Shaping a minibinder against bacterial FabZ

The target was FabZ, the 3-hydroxyacyl-[acyl-carrier-protein] dehydratase of bacterial fatty acid synthesis. Its site comprised several beta strands, neighbouring loops and a short stretch of helix.

Target sequence: MDAARLLELLPHRWPFVLIDRVDELVPGERALGRKCVTATEPWFAGHFPSRPVFPGVLMTEAFAQLACVVAMAANPDARGRDVYLLGVDKMRFRKPVVPGDVVILTVEVLAVKRGIWKFRAAATVDSQRVAEGELLATVADR

The starting minibinder, 87 residues long: GFDSYLDFEDIDEYEEFRGLSPRQRRFLRRLQRNFQRQAQRLARRIRRAIRNGDFRRANILFRQYLLLFLFFESQLFYYYDIFKRSN

Predicted structure:
């Protein structure tokens, strides 16, 4: 799924689109996507001027956008609805992510109970784990 | 339920901070502890909102939690820059 198709599923627009492509998608179950981290991204002006590092909170948001794709693909009638990120559990940032890195992100549905979705999330750069954790989200009206 | 936190590296584990004095490290630890207290208060409010089924409020509070973390990270490296110039 390329960037143009992603924009049909997600409400986010530049500069807050954090998934460049979805390489694998099993609706309602899992997805694999990528974020190509570039030096021109606006957050590096402030994070950090002498040491550009992709912020952990934006990595978390990237996981949330990929999770949104999984949930929205499972519910074609989700127009006018959005995925609300409710929390994270055991989210760890194991290695810094820097300009030039291609981050491979995966999310997998662990459970769906009473409209609340739990995802396992993981990210790698050059096959090395850089981030991992769990997300809690719900689909609700905008 | 779901415990909402981001795992923060102990400042003593940051390689960048090994050249700081014990007094400078203590300041950064105090900064981290102040953030942790605020984050825990937000986490309790998020859990309450989820229990009440108020998912819009839970999401708003979670966004505040993420912004609090980003602000702490920015302060951490801002003061590191100052302290490195002083050493």
């Amino acid at each position: 799924m390329d960037a143009a198709r992603l924009l049909e599923l997600l409400p986010h627009r530049w500069p807050f689109v954090l998934i460049d492509r979805v390489d694998e998608l099993v609706p309602g179950e899992r997805a694999l996507g990528r974020k190509c981290v570039t030096a021109t991204e606006p957050w590096f002006a402030g994070h950090f001027p002498s040491r550009p590092v992709f912020p952990g909170v934006l990595m978390t948001e990237a996981f949330a956008q990929l999770a949104c794709v999984v949930a929205m693909a499972a519910n074609p009638d989700a127009r006018g609805r959005d995925v609300y990120l409710l929390g994270v559990d055991k989210m760890r940032f194991r290695k810094p992510v820097v300009p030039g890195d291609v981050v491979i992100l995966t999310v997998e549905v662990l459970a769906v109970k009473r409209g609340i979705w739990k995802f396992r999330a993981a990210a790698t750069v050059d096959s090395q784990r850089v981030a991992e954790g769990e997300l809690l989200a719900t689909v609700a009206d905008r | 339920g779901f415990d909402s936190y981001l795992d923060f590296e102990d400042i003593d584990e940051y390689e960048e901070f090994r050249g700081l004095s014990p007094r400078q490290r203590r300041f950064l630890r105090r900064l981290q502890r102040n953030f942790q207290r605020q984050a825990q208060r937000l986490a309790r409010r998020i859990r309450r909102a989820i229990r009440n089924g108020d998912f819009r409020r839970a999401n708003i509070l979670f966004r505040q939690y993420l912004l609090l973390f980003l602000f702490f990270e920015s302060q951490l490296f801002y003061y590191y820059d100052i302290f490195k110039r002083s050493n």

All structures and binding outcomes here were predicted by computation, and none was measured.

The first mutant combined Y5R in the binder's strand with N59Y and E73Y in its third helix, and predicted affinity decreased. Neither it nor the starting design could be placed reliably on FabZ, so no contacts explained the difference.

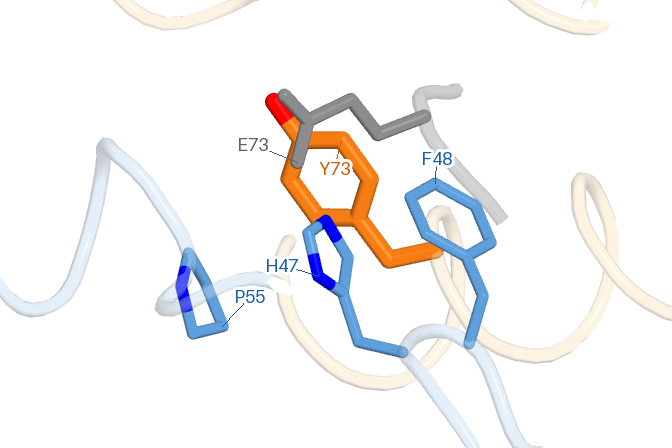
Binder E73Y near target H47, F48 and P55, with the old side chain in gray, the new one in orange and target residues in blue. Throughout, dashed lines are the polar contacts of just the one model drawn; the text follows the consensus of the predictions, so the two can differ.

Y5M and D7Q in the strand, with F55Q and D81N in the third helix, lowered predicted affinity. The binding mode remained uncertain.

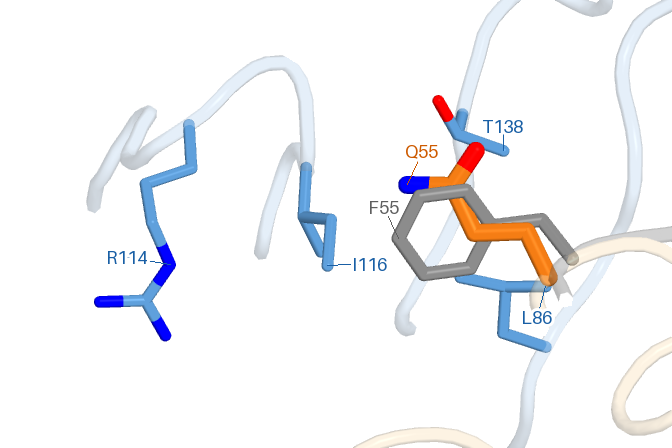
Binder F55Q near target L86, R114, I116 and T138.

With E16R in the first helix and E73T and D81N in the third, predicted affinity fell. Again there was no dependable complex to interpret, and the starting design remained the current lead.

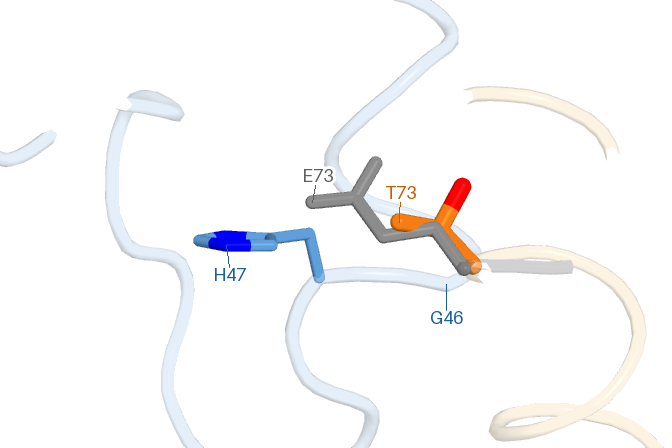
Binder E73T near target G46 and H47, with the old binder overlaid on the new pose.

The single substitution S4M, in the loop before the binder's strand, greatly increased predicted affinity. A well-defined complex emerged, in which M4 lay against target G87 and made a backbone hydrogen bond to target D89. Glycine leaves room above the backbone, and methionine's long nonpolar side chain probably covered that space better than serine could. This mutant became the current lead.

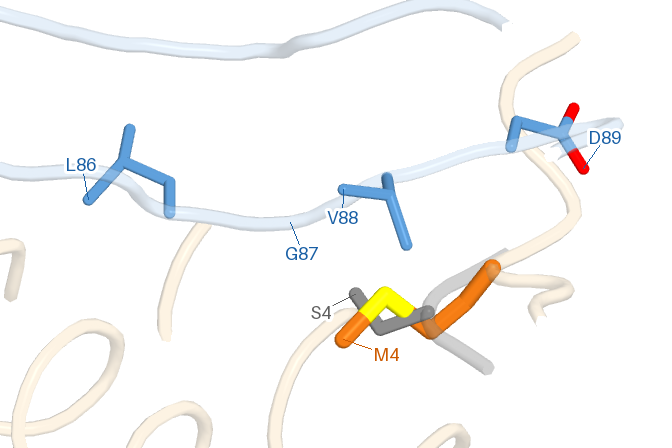
Binder S4M near target L86, G87, V88 and D89.

N59H, in the third helix, left predicted affinity essentially unchanged. Histidine, like asparagine, rested on target Y84 and hydrogen-bonded to the backbone of target L85. Both side chains can donate such a bond, which may explain the tie. The current lead stayed as it was.

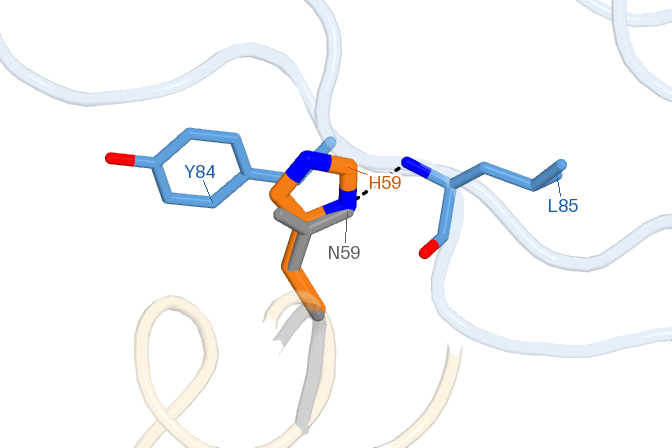
Binder N59H near target Y84 and L85.

Together, D3N in the opening loop, F8Q in the strand and F77W in the third helix decreased predicted affinity. N3 kept a backbone hydrogen bond to target D89 while removing a nearby like charge. Q8 made a backbone hydrogen bond to target R92 but gave up packing against target F93. W77 retained target F48 and R51 and exchanged V53 for P96. Elsewhere, binder F2 left target L135, and binder D81 lost its salt bridge to target R51.

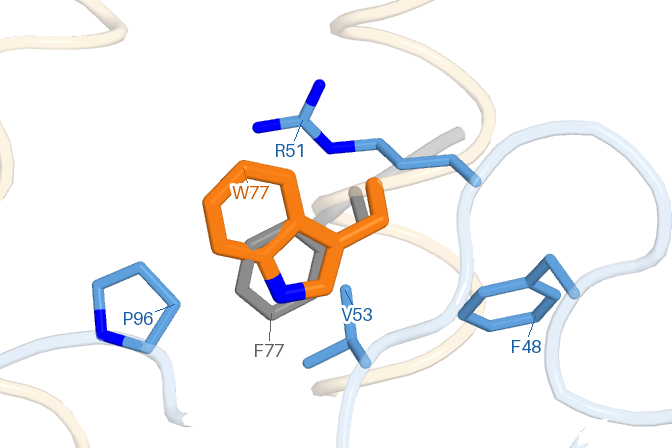
Binder F77W near target F48, R51, V53 and P96.

Made alone, F8Q also reduced predicted affinity. Phenylalanine had packed against target F93, whereas glutamine only grazed M91 and F93, and binder F2 lost contact with target D89 and L135. A polar amide seemed a poor replacement for a ring here, which could account for some of the previous mutant's decrease.

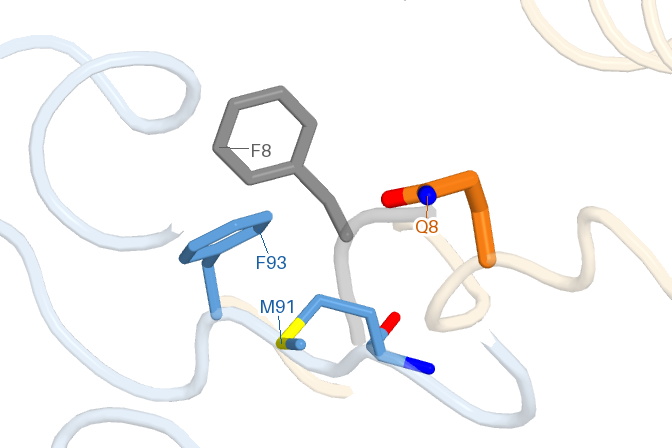
Binder F8Q near target M91 and F93, with the old binder overlaid on the new pose.

After A58I in the third helix, predicted affinity dropped sharply. Alanine had only brushed target L86, yet with isoleucine the binder had no reliable placement. The bulky, branched side chain may have lacked room.

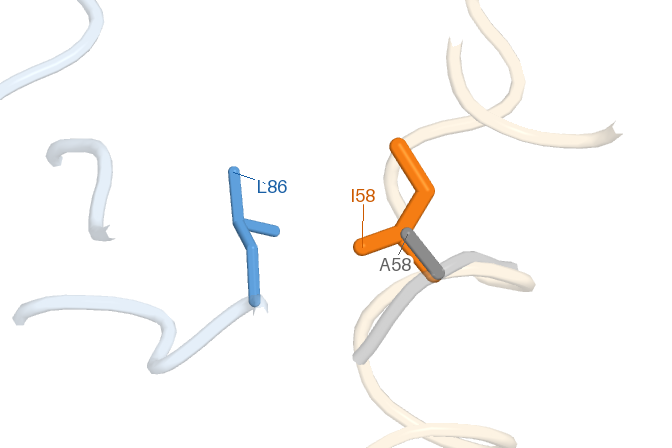
Binder A58I near target L86, with the mutant overlaid on the earlier design's pose.

F2S in the opening loop, with F55R and S74N in the third helix, caused a large decrease in predicted affinity. Binder F2 had covered target G87 to D89, K118 and E134 to L136. Binder F55 had rested on target L86, I116 and T138, and binder S74 on target F48. No convincing complex remained, plausibly because two hydrophobic anchors had turned polar, although the three effects could not be separated.

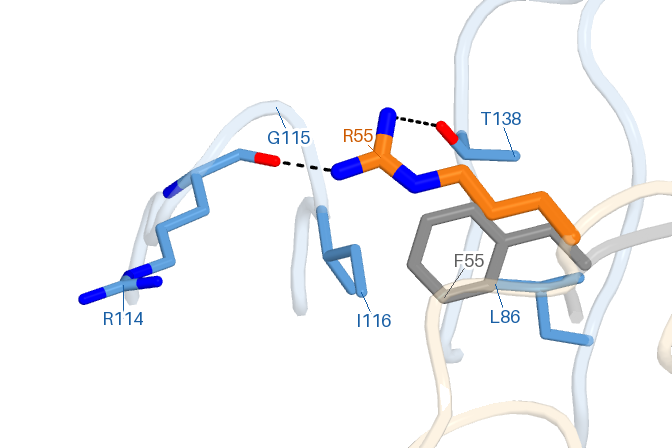
Binder F55R near target L86, R114, G115, I116 and T138.

When E16Q, I50L, E73D and D81E were made across the three helices, predicted affinity fell steeply. Binder E16 and D81 had formed salt bridges with target R51, and binder I50 had touched target L86. Binder E73 had hydrogen-bonded to target H47 and the G56 backbone. The mutant's placement was uncertain, suggesting that modest changes in charge, reach and branching can add up.

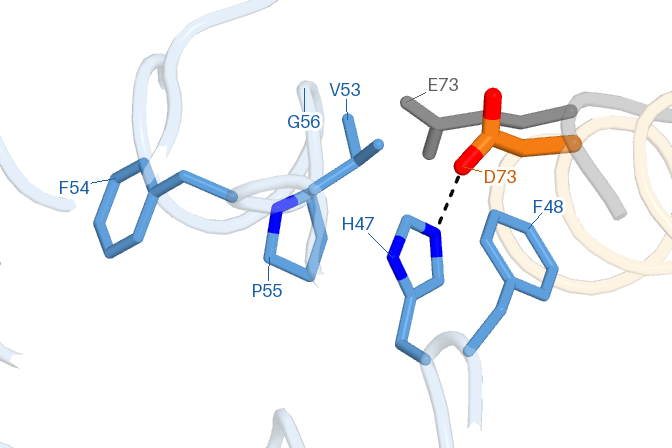
Binder E73D near target H47, F48, V53, F54, P55 and G56.

F69I, in the third helix, lowered predicted affinity. The ring had contacted target G56 and F93, while isoleucine met V57 instead. Binder M4 and Y5 also lost backbone hydrogen bonds to target D89 and V88, respectively, so the ring may have helped keep the binder's strand seated.

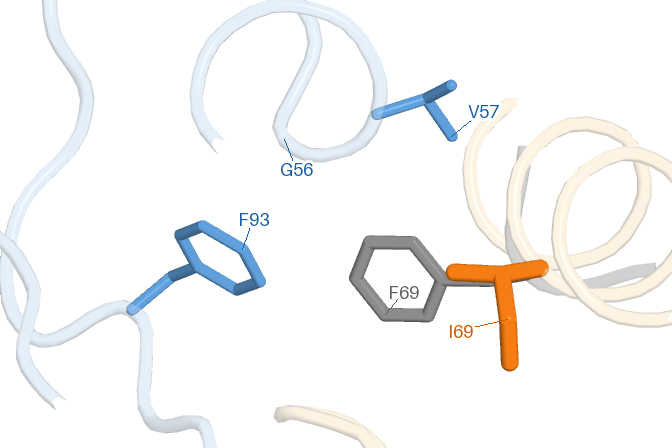
Binder F69I near target G56, V57 and F93.

With F55T, predicted affinity decreased. Threonine still touched target L86 and T138 but no longer reached I116, consistent with this patch favoring a large hydrophobic group. The salt bridge from binder D81 to target R51 also disappeared.

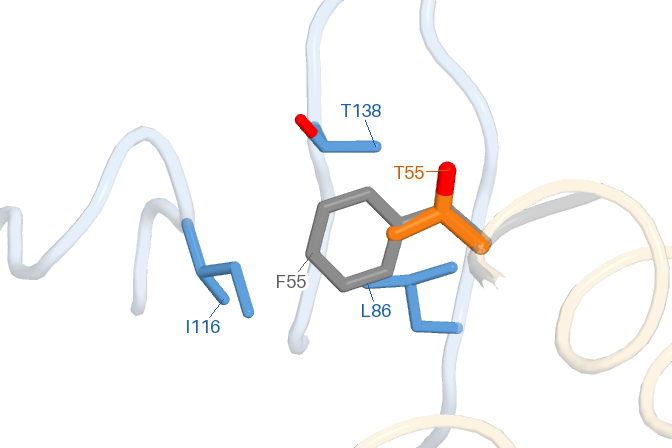
Binder F55T near target L86, I116 and T138.

A mutant carrying L6W in the strand, E9S just beyond it, and F62G and L66Q in the third helix showed decreased predicted affinity. Glycine vacated target L85 to G87 and V88, and W6 occupied that patch, abandoning leucine's contacts with target M91 and F93. The backbone pairing of binder position 9 slid from target F93 to M91, while Q66 stayed on target V57. Binder F2 moved as well, suggesting that the strand had slipped out of register.

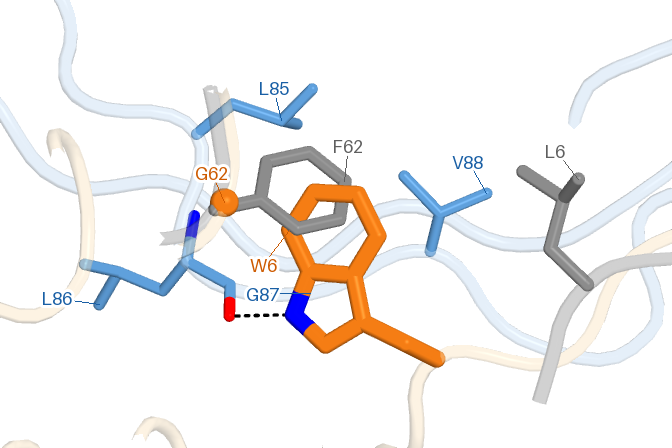
Binder L6W and F62G near target L85, L86, G87 and V88, with the old binder overlaid on the new pose.

Combining F2Y, S74I, F77W and D81Q brought predicted affinity down. Y2 lacked phenylalanine's contacts with target K118, E134 and L135, I74 only skimmed target H47 and F48, and W77 missed target V53. Q81 replaced the salt bridge to target R51 with a hydrogen bond to S50. Binder residues 3 to 5 also lost backbone hydrogen bonds, and no single substitution could be blamed.

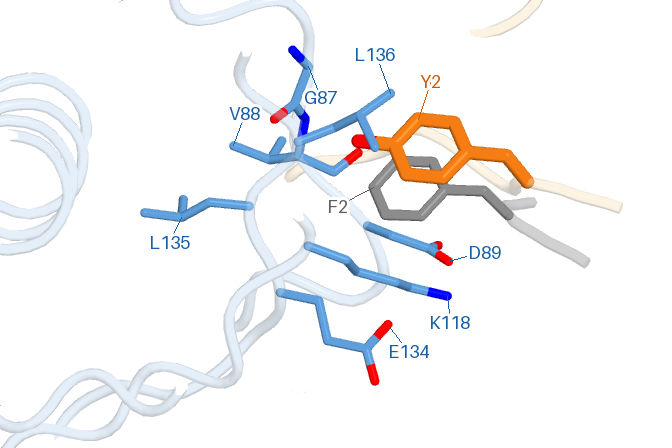
Binder F2Y near target G87, V88, D89, K118, E134, L135 and L136.

N59H, L70H, F77W and K84A, all in the third helix, increased predicted affinity. H59 preserved asparagine's contacts, and position 84 had no lasting target contact before or after. H70 kept target V57 and added P55, while W77 kept target F48, R51 and V53 and added P96. Rings often pack well against proline, which may have outweighed the loss of binder E16's salt bridge to target R51 and binder E73's hydrogen bond to target H47. However, F77W had also appeared in two mutants with lower predicted affinity, so the gain could be credited only to the combination. All four substitutions entered the current lead.

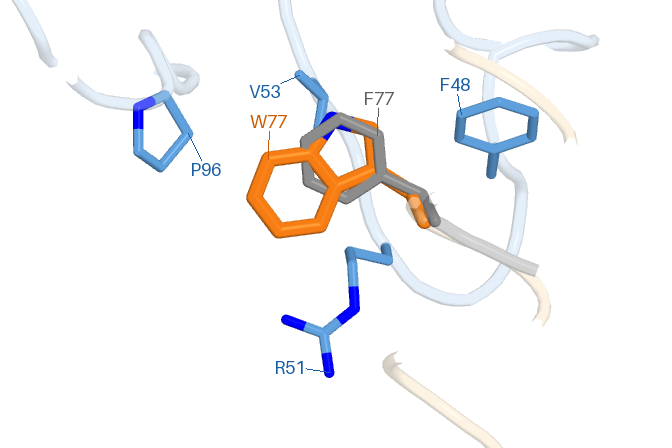
Binder F77W near target F48, R51, V53 and P96.

On adding the loop substitutions D3N and E9Y, with Q32K in the second helix, predicted affinity rose. N3 kept its backbone hydrogen bond to target D89, presumably without aspartate's repulsion. Y9 maintained backbone pairing with target F93 and spread its ring along F93, R94, K95 and P96. It gave up glutamate's salt bridge to target R94, but binder E13 supplied one, and binder E16 regained target R51. Binder Y5 and F8 lost contacts with target R92, and position 32 stayed off the interface. The individual effects were unresolved, and all three substitutions were carried forward.

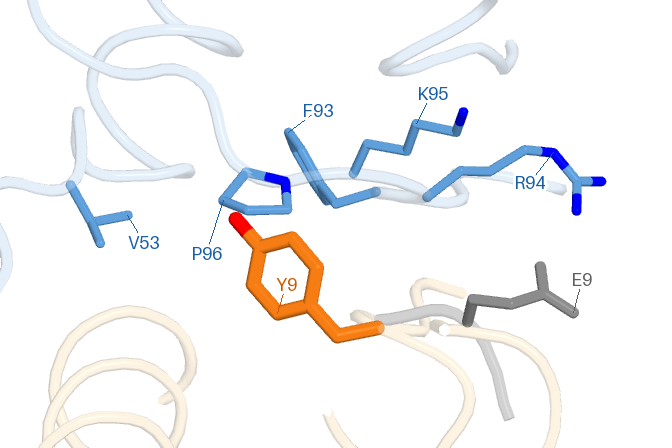
Binder E9Y near target V53, F93, R94, K95 and P96, with the old binder overlaid on the new pose.

That mutant was the best design overall, with far higher predicted affinity than the start. It carried D3N, S4M, E9Y, Q32K, N59H, L70H, F77W and K84A.

Final sequence: GFNMYLDFYDIDEYEEFRGLSPRQRRFLRRLKRNFQRQAQRLARRIRRAIRNGDFRRAHILFRQYLLLFHFFESQLWYYYDIFARSN

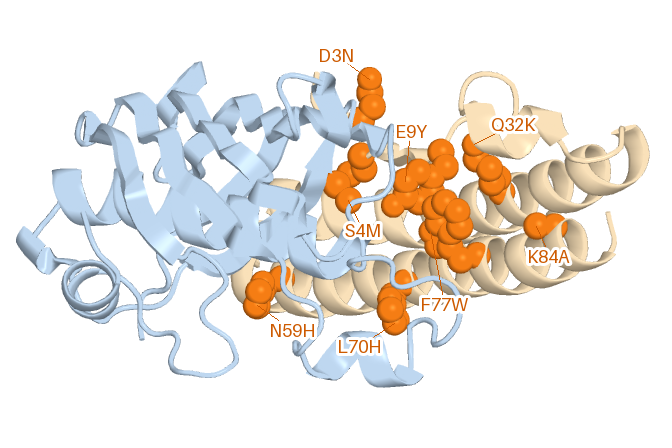
The whole final complex, with the target in pale blue, the binder in pale orange and side chains that differ from the start as orange spheres.

The predictions favored a binder whose residues 5 to 9 paired backbone to backbone with target V88 to F93, supported by hydrophobic side chains. Single substitutions gave the clearest evidence, favoring methionine at binder position 4, phenylalanine at 8, 55 and 69, and a small alanine at 58. Either asparagine or histidine served at 59.

Combined substitutions gave more tentative support to binder F2, L6 and F62 over the target's strands, rings at 9, 70 and 77 beside its prolines, and a neutral residue at 3 near target D89. The favored design also placed binder E13 and E16 opposite target arginines, and binder E73 against the backbone of target G56. The changes to avoid, according to the predictions, were adding bulk at 58, making the aromatic anchors smaller or polar, and disturbing the strand pairing.